# Substitutions in a minibinder against an Actinomadura DUF4262 protein

The target, a DUF4262 domain-containing protein from Actinomadura: MTEPVRINCACLLHRRKWTGEPEVDDIVKQVISRRWTIVRNDRPACSFTVGQWHTFTSPEFVICGLPRPESHDALRAAVIAMGHDLPALDEVDTELTSLKVKTVKVHGSWHGSPPLRVARAFYDGRLPEYRQLMWAEGAAGFPGDEGFDERLVERQPNLAVPRPDHPECAWTTPP

The starting minibinder, 65 residues long: QYEQEPMFANEDDFKLFLELEGFTEEQQEQILKYAEKNGVSEAEMAAMIEKMDDDSKKEFLKKIQ

A model of the two together, with the target as the first chain:
């Protein structure tokens, strides 16, 4: 039997704090009432969970480069699989299509990035483990695969690569 | 257990939800008494309240006094 290393949750709920910023305080309401939520950032396009760590001591997920509905379908599927201790997902059905998927650990250097700002605010500056749910259409492959078209990095970055080492793109650009 | 319906760990979390919805401590106590008296769970109450705008909240508070 193995237990994951646990990091104490120091989020806004545990500290009974709220910021007066409606977006962050709404996340607090969503997590307290629904245990977790999905947050959408449109530029650059990504969606990520908040509350998996607070509620379940589970990793959070982020997915990049898809429209909101597909992103949310994929994130829900990943959360469900993790909650049932199922094998890592390798495919997700969305309303529009099926996507090949895999997960990678997000390198900690991305925790300070602008797209994760509200998650960072909820967790009072100390993000838990995030995993990127990578997706691929057809034969294109995933970021980091041999032969992956580097032009597609603008759409979907490889967050497992340390941010300073990542090729320049919308995801590495300061706000 | 990963469902997207309201579920509070305890009464203090429900009261924090009510505070974030803009209710005073007195109003929170009124809502708690109403919920207990009428057999409405905290989850059901939260689902109702999050759909209310400010005017609806005022009317609701008048009804439960």

The site centered on a target helix carrying Val28, Lys29, Ile32, Ser33 and Arg34, with Arg16, Trp18 and Arg35 in nearby loops. At the start, the binder's first helix set Asp13, Leu16, Leu20 and Glu21 against the surface formed by the target's Trp18, Val28, Lys29 and Ile32. Its N-terminal loop ran past target residues 32 to 34, with the tip reaching the target's Phe56 and Val79. From the binder's third helix, Glu50 formed a salt bridge with target Arg34.

Nothing here was measured: every structure and every effect on binding is a prediction. Each trial made one substitution in the baseline, meaning the best design up to that point, and was compared with it.

## The first helix near target Lys29

Trial 1 put E21D into the binder, and predicted affinity held about level. The binder's Glu21 had rested against target Lys29 while forming a salt bridge with it. Aspartate, one methylene shorter, gave up the packing but kept the bridge, which suggested that the charge pairing mattered more than side-chain length. The starting design remained the baseline.

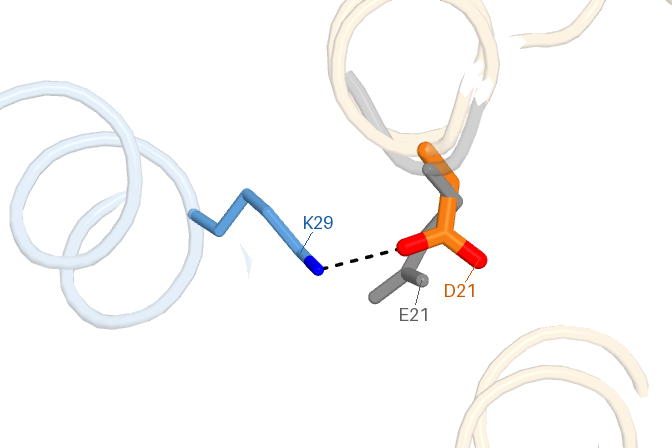
E21D beside target Lys29, with the old side chain in gray, the new one in orange and the target in blue. Throughout, dashed lines are the polar contacts of just the one model drawn; some don't hold up in repeat predictions, and the text doesn't count them.

Given L20I in trial 2, the binder was predicted to bind far better. Isoleucine touched the same target residues as leucine had: Trp18, Val28 and Lys29. The new contacts appeared elsewhere, at target Arg16, which gained a backbone hydrogen bond with binder Asp12, a salt bridge with Asp13 and packing from Leu16. Isoleucine branches closer to the backbone, and that shape may have seated the helix within reach of the arginine. L20I was carried forward.

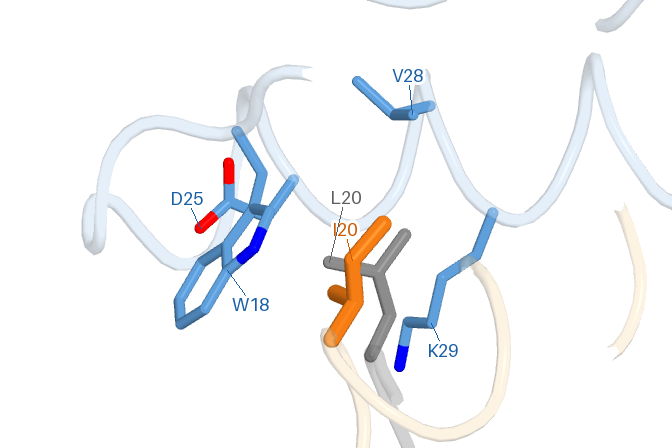
L20I among target Trp18, Asp25, Val28 and Lys29.

According to the structural model, E21A in trial 3 decreased binding sharply. Alanine had neither the charge nor the reach to replace glutamate's salt bridge with target Lys29, and the binder could no longer be placed reliably on the target. Together with the tolerated aspartate, this pointed to a need for an acidic group at position 21. The baseline kept Glu21.

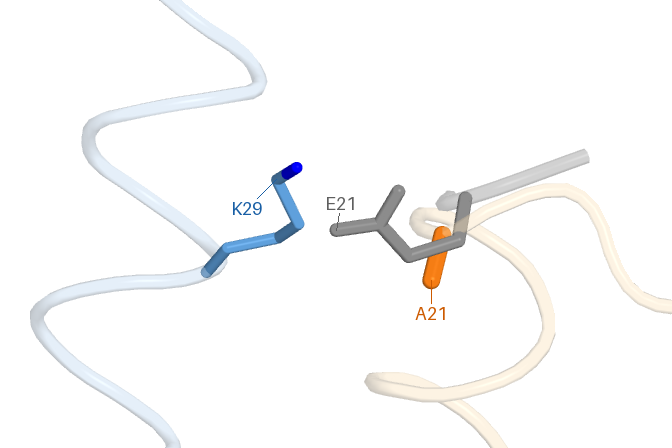
E21A with target Lys29.

## The N-terminal loop along target Ser33

When M7S went into the binder in trial 4, predicted affinity rose. In the baseline, Met7 had made a backbone-to-backbone hydrogen bond with target Ser33, and its backbone had also bonded to target Arg35. Serine preserved these and added a side-chain hydrogen bond to Arg35. A small hydroxyl probably suited this polar spot better than a long, greasy methionine. M7S joined L20I in the baseline.

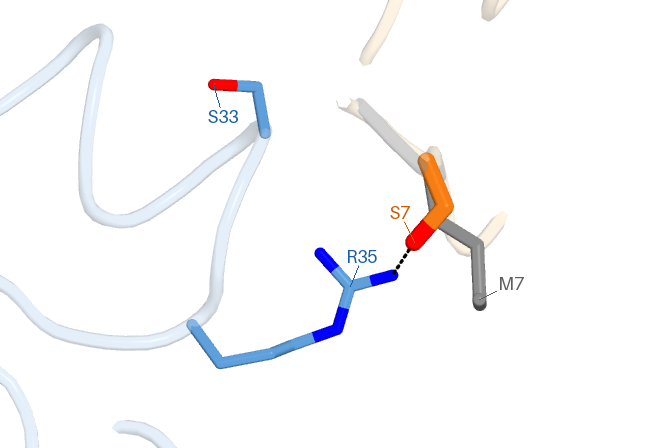
M7S beside target Ser33 and Arg35.

With F8S in trial 5, the binder was expected to bind far worse. Phe8 had lain against target Ser33, whereas serine found no lasting partner and the binder shifted. Its Gln4 and Pro6 lost target Arg34, and its Ser7 lost the backbone pairing with Ser33. New contacts, from binder Leu16 to target Leu13 and binder Glu50 to target Ser33, evidently did not compensate. The ring seemed to anchor the whole loop, and Phe8 stayed.

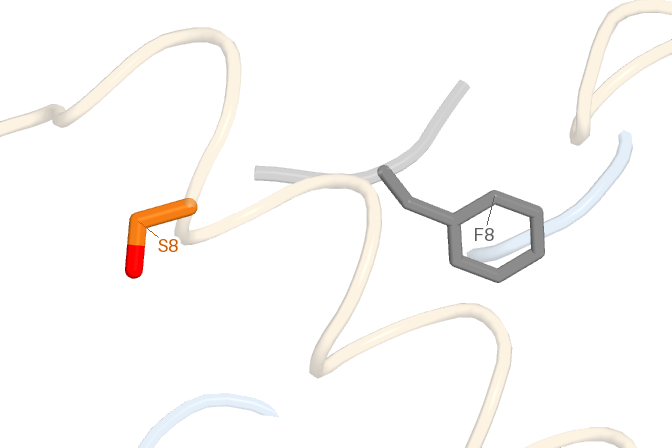
F8S, with the old binder laid onto the new pose and no target residue near enough to draw.

## The binder's helices across the site

In the model for trial 6, D13E greatly decreased binding. The binder's Asp13 had formed a salt bridge with target Arg16 and touched Ile32. Glutamate still touched Ile32 but paired with target Arg35 instead. Binder Asp12 also lost its backbone bond to Arg16, and binder Leu16 traded target Ile32 for Trp18. The longer acid apparently reached a different arginine at the expense of the arrangement around Arg16, so the same charge was not enough. Asp13 was retained.

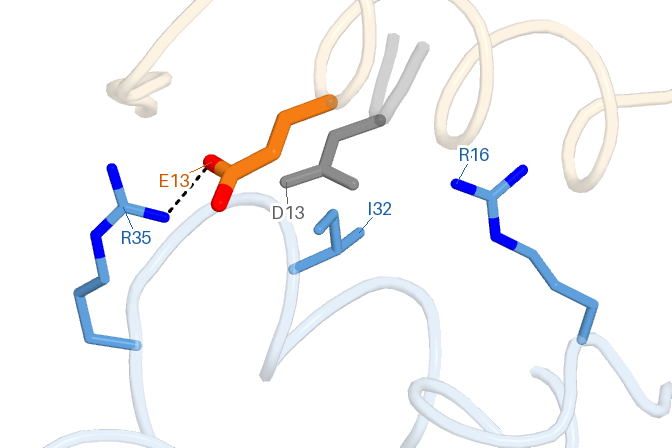
D13E with target Arg16, Ile32 and Arg35.

Putting I20A into the binder in trial 7 made predicted affinity fall steeply. Ile20 had nestled among target Trp18, Val28 and Lys29, while the alanine variant yielded no trustworthy bound structure. Leucine and isoleucine had both covered this patch, so a lone methyl group was probably too small to bury its nonpolar surface. The baseline kept Ile20.

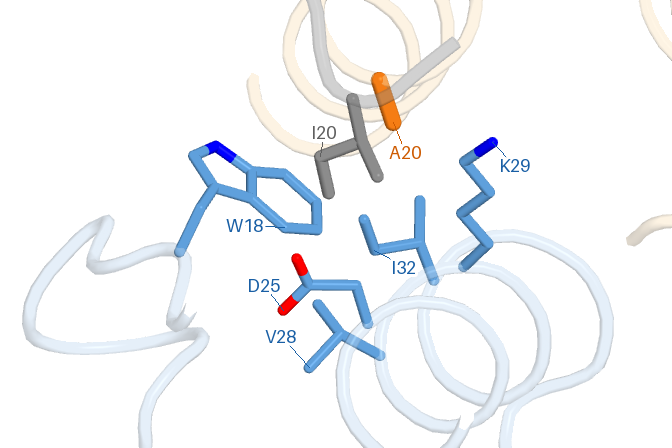
I20A with target Trp18, Asp25, Val28, Lys29 and Ile32.

Given E50H in trial 8, the binder was predicted to bind much more weakly. Glu50 had tied the third helix to target Arg34 through a salt bridge, but histidine, mostly uncharged at neutral pH, made no consistent contact. Binder Asp13 and Phe17 also came away from target Ile32, although Phe8 picked up that residue and Ile20 reached target Asp25. Losing the charge pair was the likeliest cause, perhaps compounded by the altered packing. The substitution was dropped.

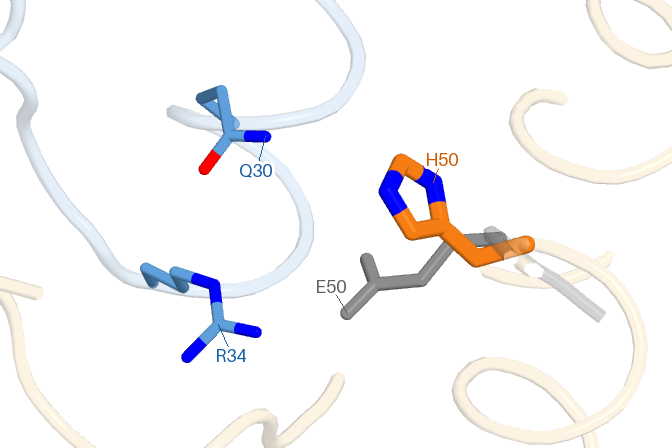
E50H with target Gln30 and Arg34.

According to the model, F17W in trial 9 increased binding. The binder's Phe17 had contacted target Lys29, Ile32 and Ser33. Tryptophan kept Lys29 and Ile32 and let go of Ser33, while binder Phe8 gained contact with Ile32. The broader indole ring may have covered the isoleucine and the hydrocarbon stem of the lysine more fully. The baseline now carried M7S, F17W and L20I.

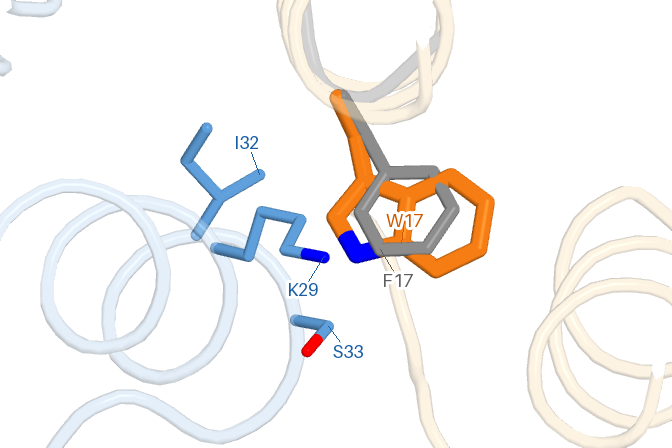
F17W beside target Lys29, Ile32 and Ser33.

## The loop beside target Arg34 and Arg35

When trial 10 introduced S7G, computed affinity fell. Glycine maintained the backbone pairing with target Ser33 but lost the backbone and side-chain hydrogen bonds that serine had made to target Arg35. This fitted the earlier comparison with methionine, in which fuller bonding to Arg35 had accompanied the better prediction. Glycine's flexibility may also have loosened the loop. Ser7 stayed.

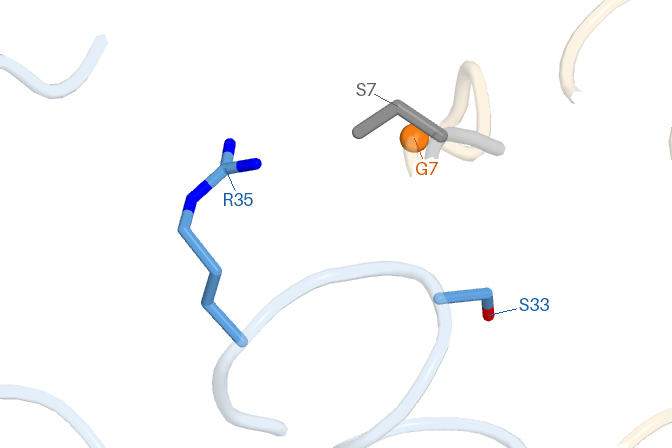
S7G beside target Ser33 and Arg35.

With P6L in trial 11, the binder was expected to bind about as well as the baseline. Leucine leaned on target Arg34 just as proline had, while binder Gln4 exchanged its backbone bond to Arg34 for contact with target Trp36. Proline's rigid ring therefore seemed dispensable when another nonpolar side chain took its place. With no clear gain, the baseline kept Pro6.

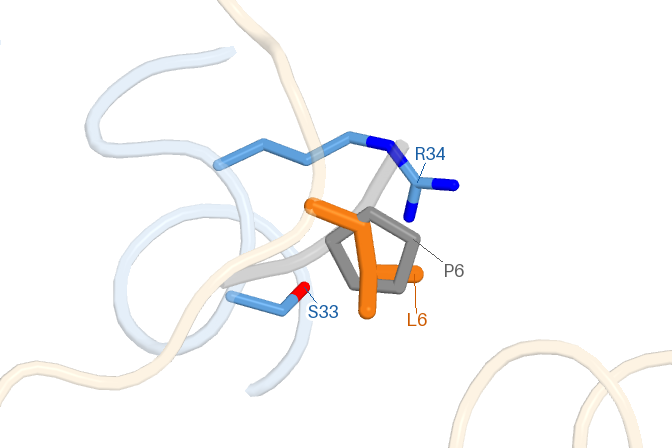
P6L with target Ser33 and Arg34.

The model indicated that E5D, in trial 12, left binding essentially unaffected. Both acids only grazed target Ser33 and Arg34, so shortening the side chain presumably had little to disturb. The same swap of length had mattered greatly at binder position 13, where the acid had a specific partner. E5D was not carried forward.

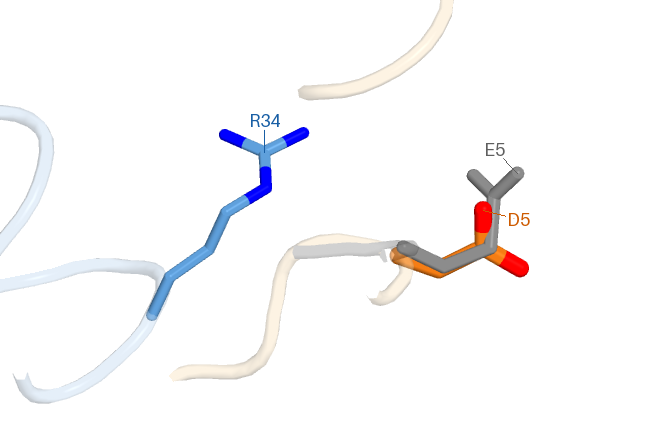
E5D near target Arg34.

## The helix by target Trp18 and Arg16, and the N-terminal loop

When E19W went into the binder in trial 13, predicted affinity dropped a long way. Glu19 had both touched target Trp18 and hydrogen-bonded to it. The new tryptophan still touched Trp18 but made no hydrogen bond. A bulky ring may have fitted poorly here, even beside an aromatic partner, though the contacts alone did not explain so large a loss. Glu19 remained.

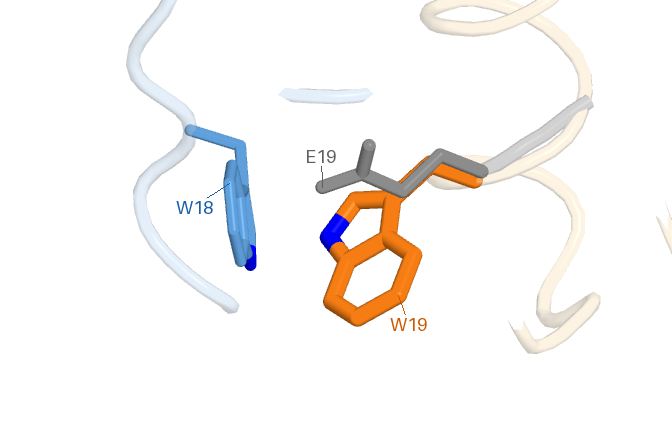
E19W beside target Trp18.

Given F8T in trial 14, the binder was predicted to bind far worse. Phe8 had been resting on target Ile32 and Ser33, and threonine held on to neither. As with serine, the binder moved, its Gln4 and Pro6 parted from target Arg34, and its Ser7 lost the backbone bond with Ser33. Threonine's extra methyl group was apparently no replacement for a phenyl ring. The baseline was unchanged.

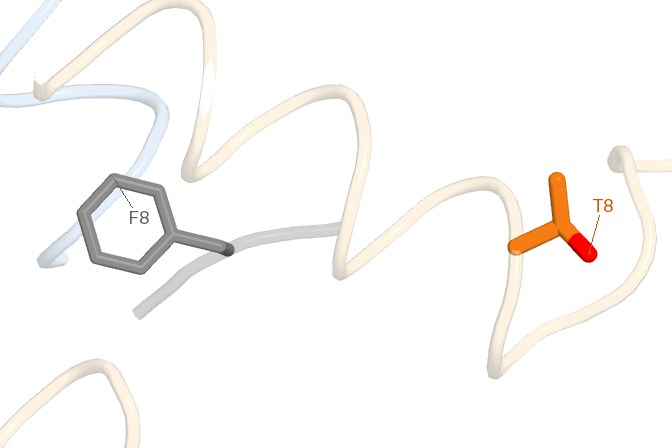
F8T, with the old binder superimposed on the new pose and no target residue close enough to show.

According to the model, Y2E in trial 15 left binding about where it was. Although binder Tyr2 had touched target Val79 in the starting design, it had no stable contact in this baseline, and glutamate made none either. That probably explained why so large a change in chemistry mattered so little. Tyr2 was kept.

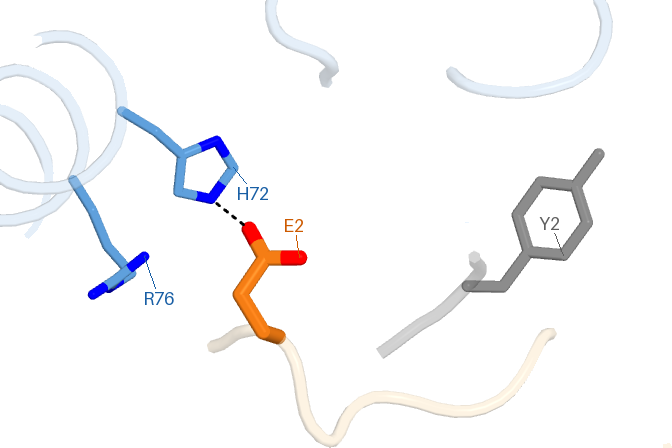
Y2E with target His72 and Arg76, the old binder laid onto the new pose.

Trial 16 put E19Q into the binder, and predicted affinity held roughly steady. Glutamine stayed against target Trp18 without glutamate's hydrogen bond, so neither that bond nor the negative charge appeared essential. Since tryptophan had lost the same bond and fared far worse, its size or shape became the more plausible problem. The baseline retained Glu19.

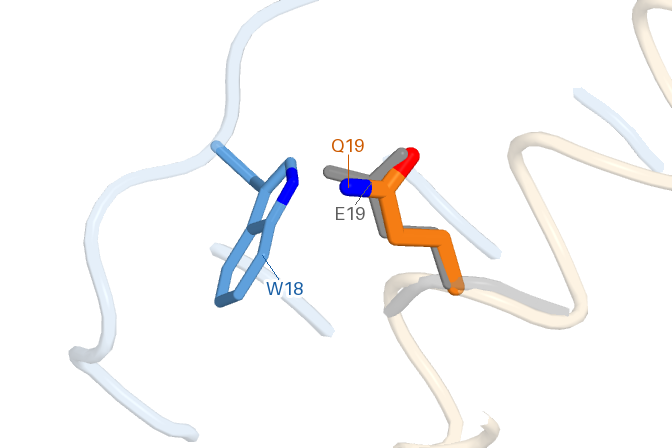
E19Q beside target Trp18.

With F8H in trial 17, the binder was expected to bind much less well. Histidine did not sustain phenylalanine's contacts with target Ile32 and Ser33, and the links from binder Gln4 and Pro6 to Arg34, and from Ser7 to Ser33, disappeared again. A smaller, polar ring had done no more to hold the loop than serine or threonine, suggesting that the position needed hydrophobic bulk. Phe8 stayed.

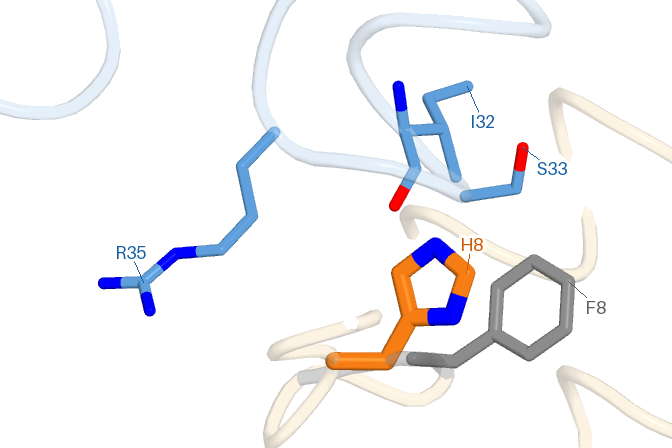
F8H with target Ile32, Ser33 and Arg35.

In the model for trial 18, D12V decreased binding. The binder's Asp12 had made a backbone hydrogen bond to target Arg16, whereas valine only brushed that residue. Valine offered the same backbone groups, so the effect was probably indirect. Removing a negative charge near the arginine, or placing a beta-branched residue at this point in the helix, could have disturbed the geometry. Asp12 was retained.

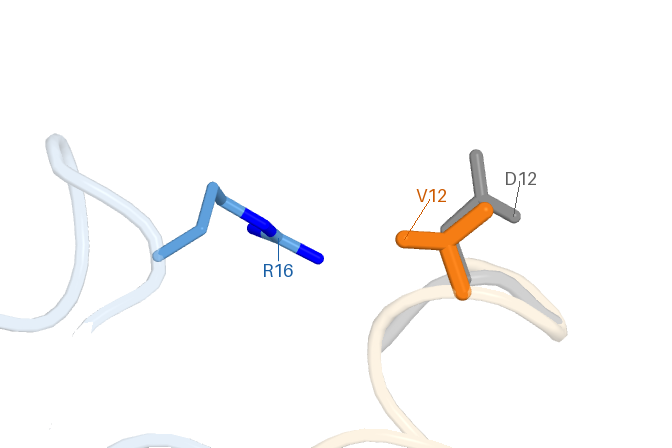
D12V near target Arg16.

## The interface as a whole

The best design overall came from trial 9. It carried M7S, F17W and L20I, had a confidently modelled interface, and was predicted to bind far better than the starting design.

Its sequence: QYEQEPSFANEDDFKLWLEIEGFTEEQQEQILKYAEKNGVSEAEMAAMIEKMDDDSKKEFLKKIQ

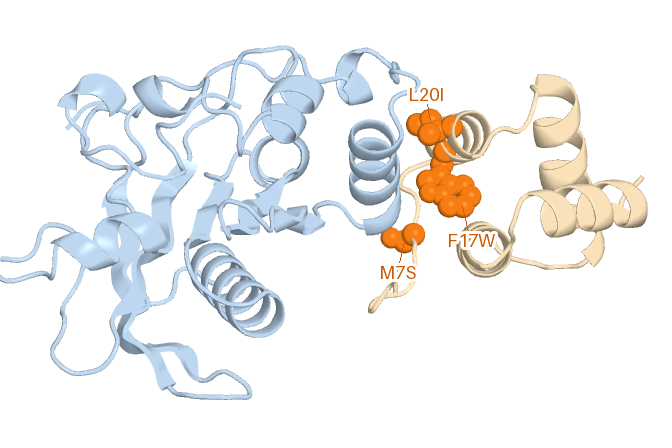
The whole final complex, with the target in pale blue, the binder in pale orange and the side chains changed by M7S, F17W and L20I as orange spheres.

The predictions favored a well-fitted hydrophobic center on the binder. Position 20 did best with isoleucine against the target's Trp18, Val28 and Lys29, and position 17 with tryptophan over Lys29 and Ile32. Position 8 needed phenylalanine, among the residues tried, to cover target Ile32 and Ser33 and keep the neighboring loop in place.

Around that center, they favored acidic or polar partners for the target's basic residues. Binder Asp12 and Asp13 engaged Arg16, either acid at position 21 paired with Lys29, Glu50 paired with Arg34, and Ser7 hydrogen-bonded to Arg35. Binder positions 2, 5 and 6 each tolerated the one substitution tried, and position 19 accepted glutamine.

The changes to avoid, by these predictions, were alanine at binder position 20 or 21, smaller polar residues at 8, glycine at 7, valine at 12, tryptophan at 19 and histidine at 50. At position 13 even glutamate was strongly disfavored: there the models preferred the shorter acid, which paired with the target's Arg16.